Mutating a nanobody against an archaeal nascent polypeptide-associated complex protein

The target is an archaeal nascent polypeptide-associated complex protein: MMGMNPRQMKKLMRQMGIKMEELEGVREVVIRLENREIILRDPAVTVITAQGEKSYQIVPGSEEVRQTLNISEEDIKLVMEQAGVDYDTARKALEETKGDLAEAILKLQE

The starting binder is a nanobody, numbered sequentially along its chain: QVQLQESGGGLVQPGGSLRLSCAASGSLSNVILVGWYRQAPGKQREPVAISPALISNTYAEPVKGRFTISRDNAQNKVYLQMNSLKPEDTAVYYCWLLETGGPFSSWGQGTQVTVSS

The two are predicted to dock like this:
């Protein structure tokens, strides 16, 4: 019972208009979410192109998660207005409550 | 490494239908391509259908509109639905897959499809 080797498989894919590329030299892939980043170190990355569409397949060497906190000026203004405090006080409360508006306002009313 | 076993072939009249199955020994969650190829006696292997992850399926021209590739990840199976079969579809059909960063897996014995009036 015999399967196909990688060269034979690439030939079949090419006959169907499918391109497959392994990207070399990739040090990291960063996935940036609203409140964190996921960092995939030393990944193997394969790009598949078919019918004008493209997909990326990623196998990480290791994975790291880095927390980020984004506090908008609109949120700071809302806390200032609702709790009756200045900018720096409102910003600090939002930082301490990790961006939670309701919790920040409640904290300031204590 | 995922191991494959094809089934569902048989003898069918022109215009008939068959559904081929390909059972995988492990999870399909890391599989970036699945596909079917076929080989008739005395002829070269030819592609039939390829299903890339997150991209539209691709079919060889002779089977376009008649065949449909699909996956069942819960059961670790790949299917080839073959409709409106013609004598020229007679061949041994093999499934294959490619895992992310891994080797190709096409270790099945194949399944014979014979379309004869």
């Amino acid at each position: 019972m015999m399967g196909m080797n990688p060269r034979q498989m690439k030939k079949l894919m090419r006959q169907m208009g499918i391109k497959m590329e392994e990207l070399e030299g990739v040090r990291e892939v960063v996935i940036r979410l609203e409140n964190r980043e996921i960092i995939l170190r030393d990944p193997a990355v394969t790009v598949i192109t078919a019918q004008g569409e493209k997909s990326y397949q990623i196998v990480p060497g290791s994975e790291e998660v880095r927390q980020t906190l984004n506090i908008s000026e609109e949120d700071i203004k809302l806390v200032m207005e609702q709790a009756g405090v200045d900018y720096d006080t409102a910003r600090k409360a939002l930082e301490e409550t990790k961006g939670d508006l309701a919790e920040a306002i409640l904290k300031l009313q204590e | 490494q995922v191991q494959l076993q094809e089934s569902g072939g048989g003898l069918v009249q022109p215009g008939g239908s068959l559904r081929l199955s390909c059972a995988a020994s492990g999870s399909l969650s890391n599989v970036i391509l699945v596909g079917w190829y076929r080989q008739a006696p005395g002829k070269q292997r030819e592609p039939v259908a390829i299903s890339p992850a997150l991209i539209s399926n691709t079919y060889a021209e002779p089977v376009k509109g008649r065949f449909t590739i699909s996956r069942d990840n819960a059961q670790n199976k790949v299917y080839l639905q073959m409709n409106s079969l013609k004598p020229e579809d007679t061949a041994v059909y093999y499934c294959w897959l490619l895992e992310t960063g891994g080797p190709f897996s096409s270790w099945g014995q194949g399944t014979q499809v014979t379309v004869s009036s």

Every structure and outcome here comes from a prediction model, and none has been measured in the lab.

The first round makes I55L and P103K in the binder. I55, in CDR2, lies against target I48, A50, E53, K54 and S55, while P103, in CDR3, has no lasting contact. Predicted binding improves, and this variant becomes the template, the design on which further mutations are made. L55 keeps those neighbors except A50, and K103 stays off the target. Some hydrogen bonds elsewhere disappear, so the contacts do not explain the gain.

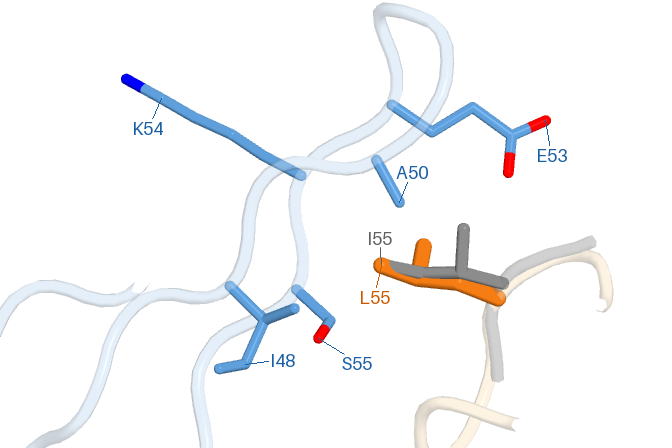
I55L beside target I48, A50 and E53 to S55, with the old side chain gray, the new one orange and the target's residues blue. Each close-up shows one of several predicted models, with close polar atoms joined by dashes; the text counts only contacts that most of the models share.

Next come I32L and S105P. In CDR1, I32 rests on the target's strand residues T46, I48 and Q57; in CDR3, S105 makes no steady contact. Per the model, the pair probably enhances recognition, and both mutations join the template. L32 retains target I48 and Q57, while P105 settles against target M4, N5, P6 and M9. Proline's rigid, nonpolar ring plausibly suits this patch at the start of a helix, although its effect is not separated from that of L32.

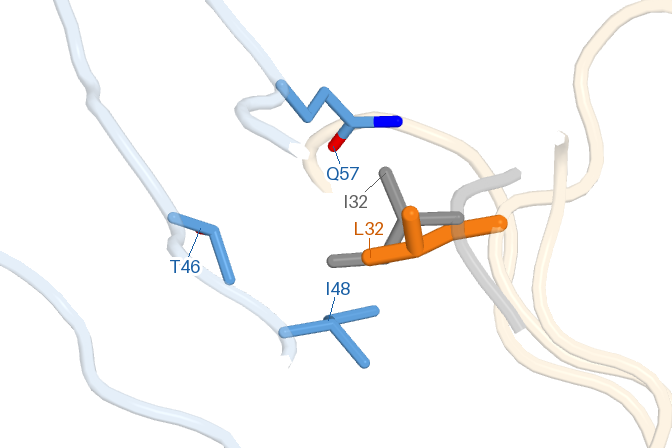
I32L with target T46, I48 and Q57.

Round 3 tries V31A and T58V. V31 in CDR1 is away from the target, whereas T58 in CDR2 touches target M16 and I18 and hydrogen-bonds to Q51. The variant should bind about as well as the template, which stays unchanged. A31 makes no contact either, and V58 meets the same neighbors without the hydrogen bond. Valine resembles threonine in shape, so shape may matter more here than the hydroxyl.

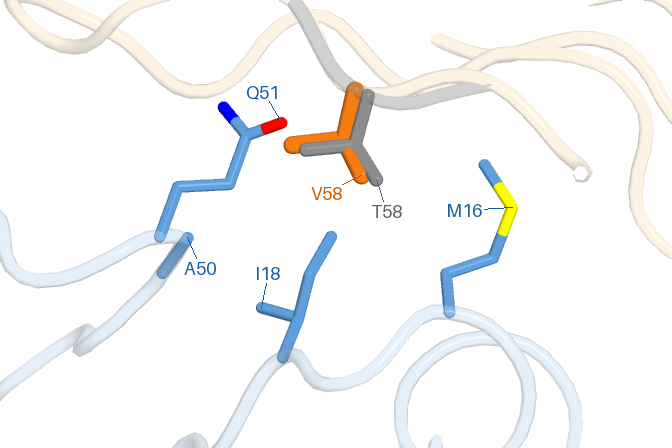
T58V with target M16, I18, A50 and Q51.

S56Y and N57Y alter adjacent CDR2 positions. S56 hydrogen-bonds to target E53, and the backbone of N57 to target Q51. Once they are introduced, the nanobody is predicted to be a far weaker binder. Y56 still bonds to target E53, but the backbone bonds at both positions vanish, and binder L55 loses target I48 and E53. Two bulky rings together probably unseat the loop.

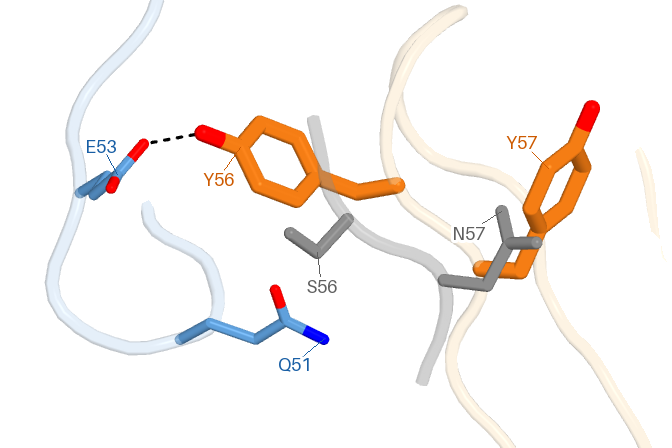
S56Y and N57Y with target Q51 and E53.

Round 5 combines L54G, S56K, N57A and T58V in CDR2. L54 has no steady partner, S56 bonds to target E53, and N57 and T58 bond to target Q51, with T58 also touching M16 and I18. Predicted affinity climbs, and all four are carried forward. G54 and K56 only graze the target, A57 keeps the backbone bond, and V58 keeps threonine's neighbors. Binder A53 regains a backbone bond to target S55 and touches Q57, while binder L55 reaches target T49. Glycine's flexibility may help the loop settle along the strand, but no single mutation can take the credit.

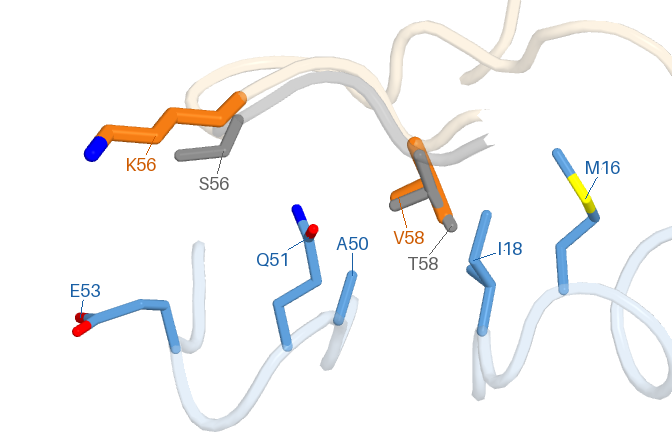
T58V and S56K with target M16, I18, A50, Q51 and E53.

Round 6 brings P52A, V58E, T100L and P105Y. In CDR2, P52 skims target I18, I48 and A50, and V58 contacts M16, I18 and Q51. In CDR3, T100 touches target V59, and P105 covers M4 to P6 and M9. Modelled binding deteriorates sharply. A52 meets target I48, L100 adds Q57 and E58 bonds to Q51, but Y105 loses M4 and N5. Placing a charge beside hydrophobic side chains and removing the proline at 105 could both be costly.

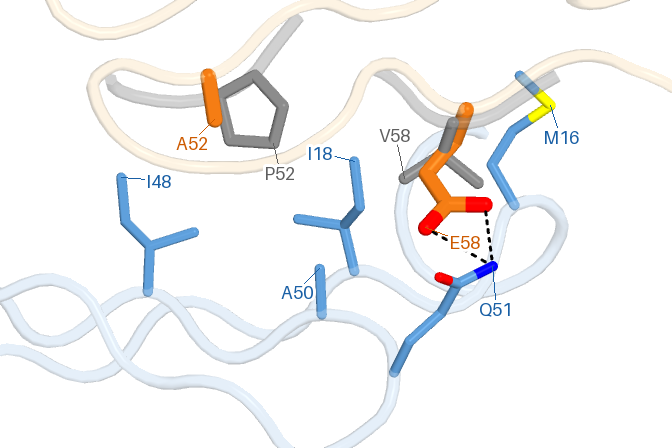
V58E and P52A with target M16, I18, I48, A50 and Q51.

S29A and T100P follow. S29 in CDR1 has no regular contact, and T100 touches target V59. The model suggests that recognition probably remains intact, and the template is kept. A29 stays clear of the target and P100 still meets V59, so the threonine hydroxyl seems dispensable.

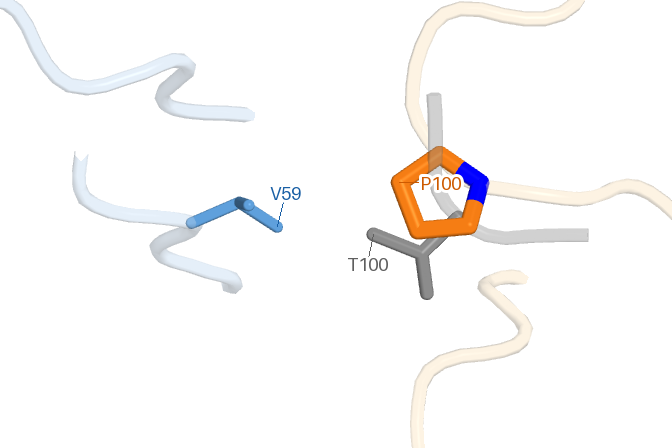
T100P with target V59.

Round 8 makes G102E and F104N in CDR3, where G102 is off the interface and F104 leans on target P6. This variant is expected to bind as well as the template and does not replace it. E102 finds no partner, and N104 still touches target P6. That contact apparently needs no aromatic ring.

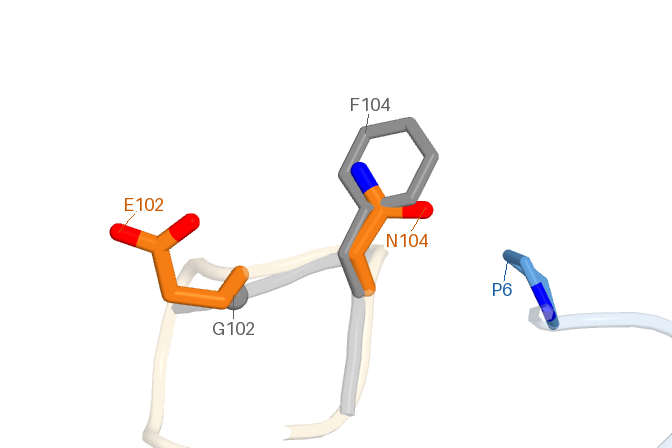
F104N and G102E with target P6.

Round 9 combines L32V, L55Y, Y59M and P105D. L32 sits on target T46, I48 and Q57; L55 spans I48 to A50 and E53 to S55; Y59 in CDR2 brushes M16; and P105 covers the patch around P6. The result is a much weaker binder in the prediction. V32 keeps only target Q57, M59 changes little, and D105 loses the patch entirely. Y55 hydrogen-bonds to target A50 and Q51 but leaves I48, and the backbone bonds of binder A53 and A57 break. The likely cost is a looser fit in both CDR2 and CDR3.

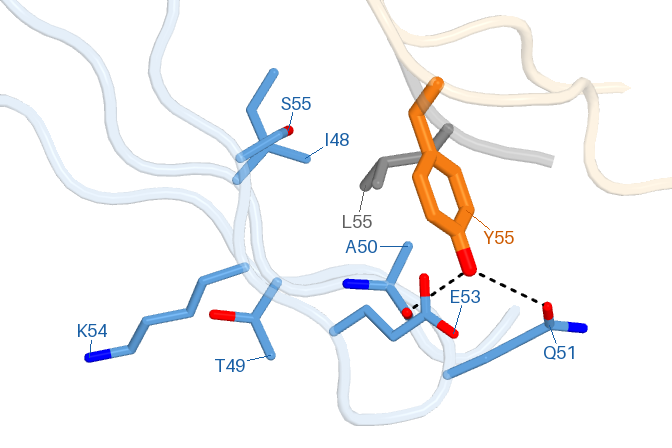
L55Y with target I48 to Q51 and E53 to S55.

Next are L33W, L55Q, A57N and V58Q. L33 in CDR1 touches target M13, L55 lies across the strands, A57 bonds to target Q51, and V58 contacts M16, I18 and Q51. Where these are made, computed affinity falls steeply. W33 adds target I18, M20 and I48, but Q55 holds only S55, N57 loses contact, and Q58 bonds to Q51 while leaving M16. Polar amides probably replace CDR2's nonpolar side chains poorly, though the large tryptophan may also disturb the fit.

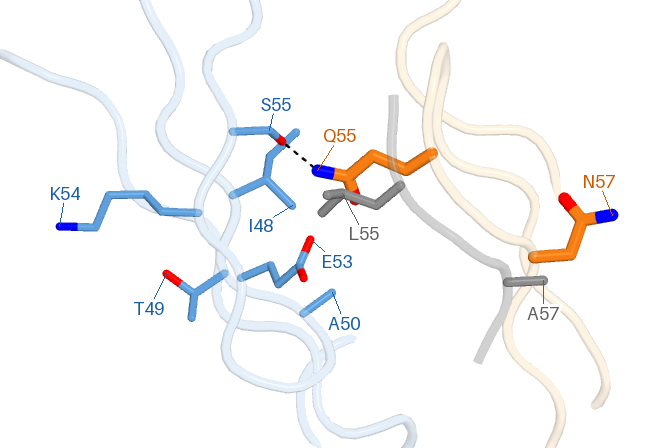
L55Q and A57N with target I48 to A50 and E53 to S55.

Round 11 pairs A53T with P105A. A53 bonds through its backbone to target S55 and touches Q57, and P105 meets target M4 to P6 and M9. Predicted binding deteriorates. T53 keeps the bond but loses target Q57, and A105 merely grazes M9. Alanine seems unable to stand in for the proline ring, although T53 may share the blame.

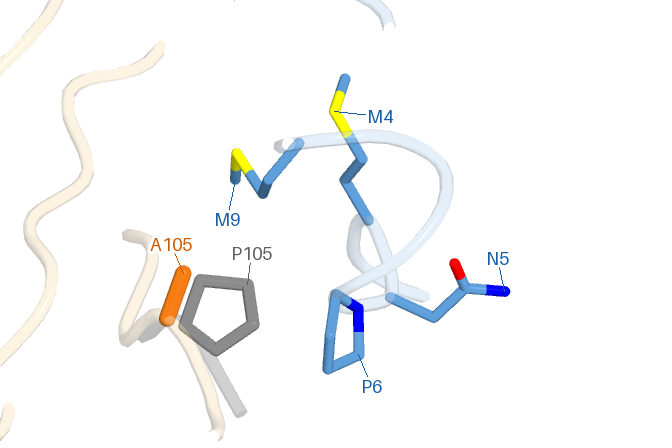
P105A with target M4, N5, P6 and M9.

K56R and F104D come next. K56 has only slight contact with target Q51, and F104 rests on target P6. Per the model, recognition is probably unaffected, so the template stands. R56 forms a salt bridge with target E53, while D104 hardly reaches P6. Either both changes matter little, as is common for exposed salt bridges, or they offset each other.

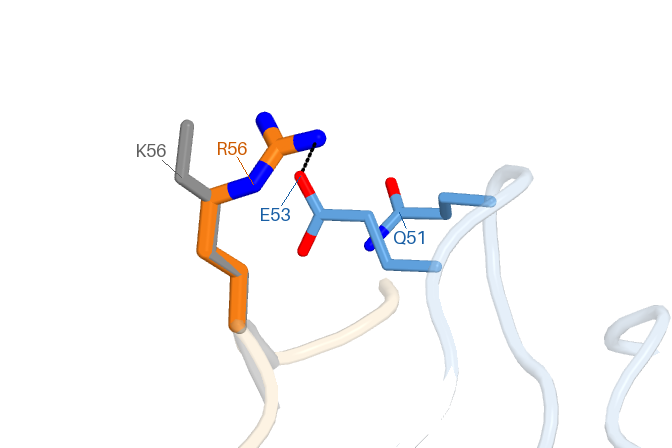
K56R with target Q51 and E53.

Round 13 makes L32K and L33Q in CDR1. L32 lies on target T46, I48 and Q57, and L33 on target M13. The variant should bind less tightly than the template. K32 gains a salt bridge to target E22 and a hydrogen bond to T46 but loses I48; Q33 stays on M13. The new bonds probably do not repay the cost of shedding water from polar groups near a hydrophobic surface.

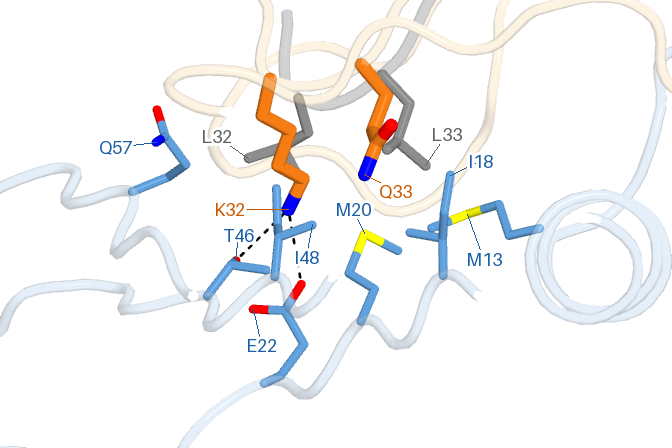
L32K and L33Q with target M13, I18, M20, E22, T46, I48 and Q57.

Round 14 introduces A53I, G54V, W96T and F104M. A53 contacts target S55 and Q57, which G54 lightly brushes; W96 in CDR3 rests on target M4 and M9, and F104 on P6. The modelled binder becomes far weaker. I53 loses contact, V54 only grazes target S55, T96 scarcely reaches M9, and M104 keeps P6. Branched side chains may distort CDR2, while removing tryptophan probably leaves the target's methionines poorly covered.

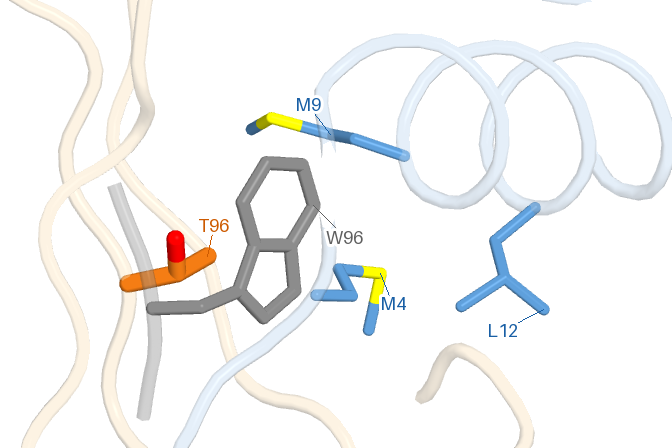
W96T with target M4, M9 and L12.

L32V and K56R are then tried together. L32 contacts target T46, I48 and Q57, and K56 skims target Q51. Predicted affinity is preserved, and the template is unchanged. V32 keeps leucine's partners, suggesting that valine alone does not explain round 9. R56 again pairs with target E53 without evident benefit, and its backbone bonds to target Q51 in place of binder A57.

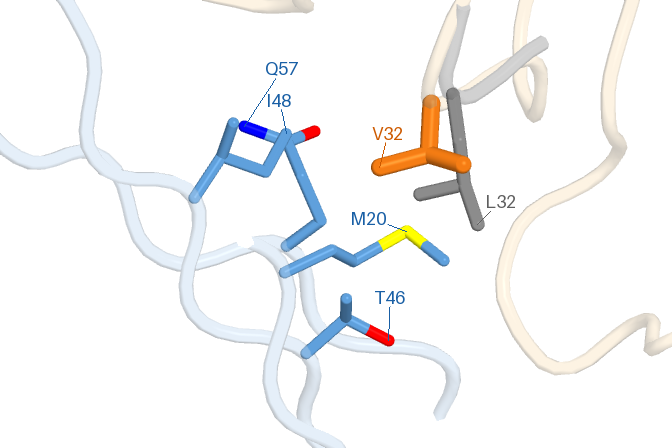
L32V with target M20, T46, I48 and Q57.

Round 16 makes L33Y and L55Y. L33 touches target M13, and L55 spans target I48 to A50 and E53 to S55. Computed binding deteriorates severely. Y33 adds target M20 and I48, while Y55 hydrogen-bonds to A50 and E53 but leaves I48. As in round 9, binder A53 and A57 lose their backbone bonds, which suggests that tyrosine at 55 pushes CDR2 out of place.

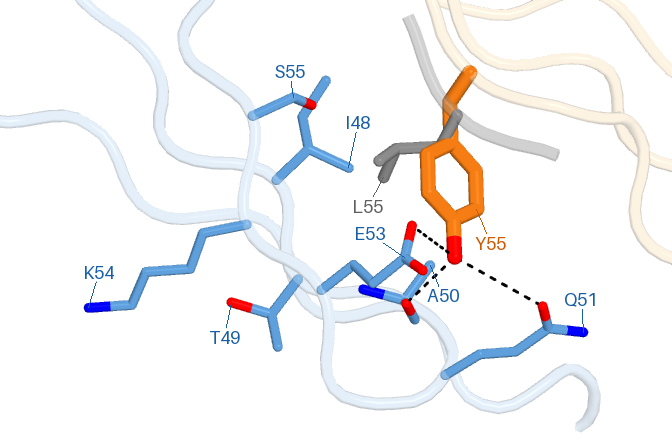
L55Y with target I48 to Q51 and E53 to S55.

P52A and L55T both fall in CDR2. P52 lightly touches target I18, I48 and A50, and L55 covers the strands around A50. The model indicates that the pair probably impairs recognition. A52 rests on target I48, but T55 makes only faint contact with I48, A50 and S55. Threonine is likely too short and polar for this site, though losing the proline may contribute.

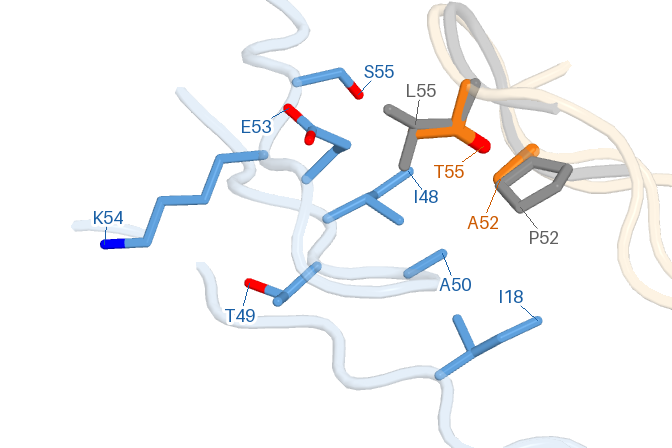
L55T and P52A with target I18, I48 to A50 and E53 to S55.

Round 18 combines L33I, L55F, F104Y and P105R. L33 touches target M13, L55 lies across the strands, F104 meets target P6, and P105 covers the patch around it. This variant is expected to bind less tightly than the template. I33 and Y104 gain neighbors and F55 keeps most of leucine's, but R105 has no stable contact, and binder A53 loses target S55 and Q57. Those losses probably outweigh the added contacts.

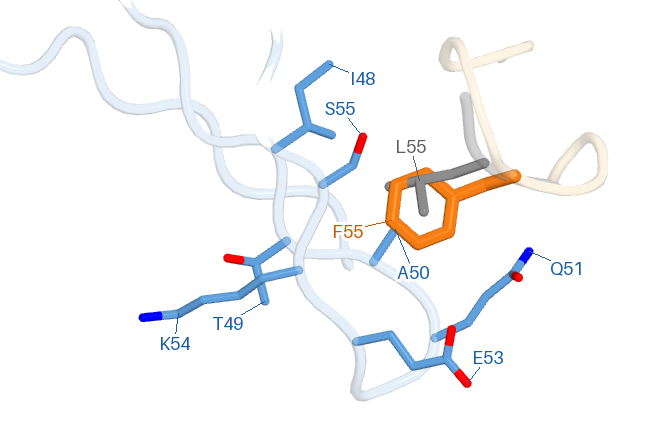
L55F with target I48 to Q51 and E53 to S55.

The best design overall is the template from round 5, carrying I32L, L54G, I55L, S56K, N57A, T58V, P103K and S105P. It is predicted to bind far better than the starting nanobody, and its interface is modelled with confidence.

Its sequence is: QVQLQESGGGLVQPGGSLRLSCAASGSLSNVLLVGWYRQAPGKQREPVAISPAGLKAVYAEPVKGRFTISRDNAQNKVYLQMNSLKPEDTAVYYCWLLETGGKFPSWGQGTQVTVSS

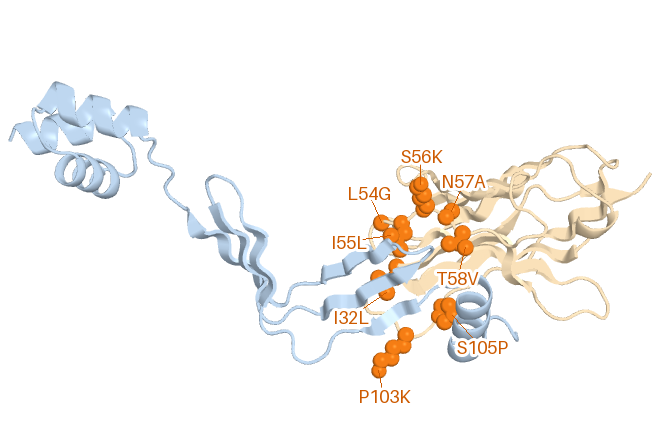
The final complex, with the target pale blue, the binder pale orange and the side chains that differ from the start as orange spheres.

The predictions favor a binder that covers both the target's methionine-rich N-terminal region and its neighboring strands with well-fitting nonpolar side chains. On the N-terminal side, they favor proline at binder position 105, against target M4 to P6 and M9; every design that replaces it fares worse. Binder W96 and L98 add cover for the methionines. Framework residues Y37, P47 and A60 meet target M4, L12, Q15 and M16, though their importance is untested.

On the strand side, the predictions favor leucine at binder position 55, with compact residues at 53, 54 and 57 that let the CDR2 backbone bond to target S55 and Q51. Position 58 suits valine or threonine, position 32 an aliphatic side chain, and position 33 leucine. Binder positions 29, 31, 100, 102 and 104 appear tolerant, and 56 accepts lysine or arginine.

The predictions disfavor aromatic or polar residues at 55, paired tyrosines at 56 and 57, long polar side chains at 58, and polar residues at 32 and 33 together. These preferences are inferred from mutations made in combination. Across the rounds, an extra hydrogen bond or salt bridge brings no clear predicted benefit, and it does not make up for lost nonpolar fit.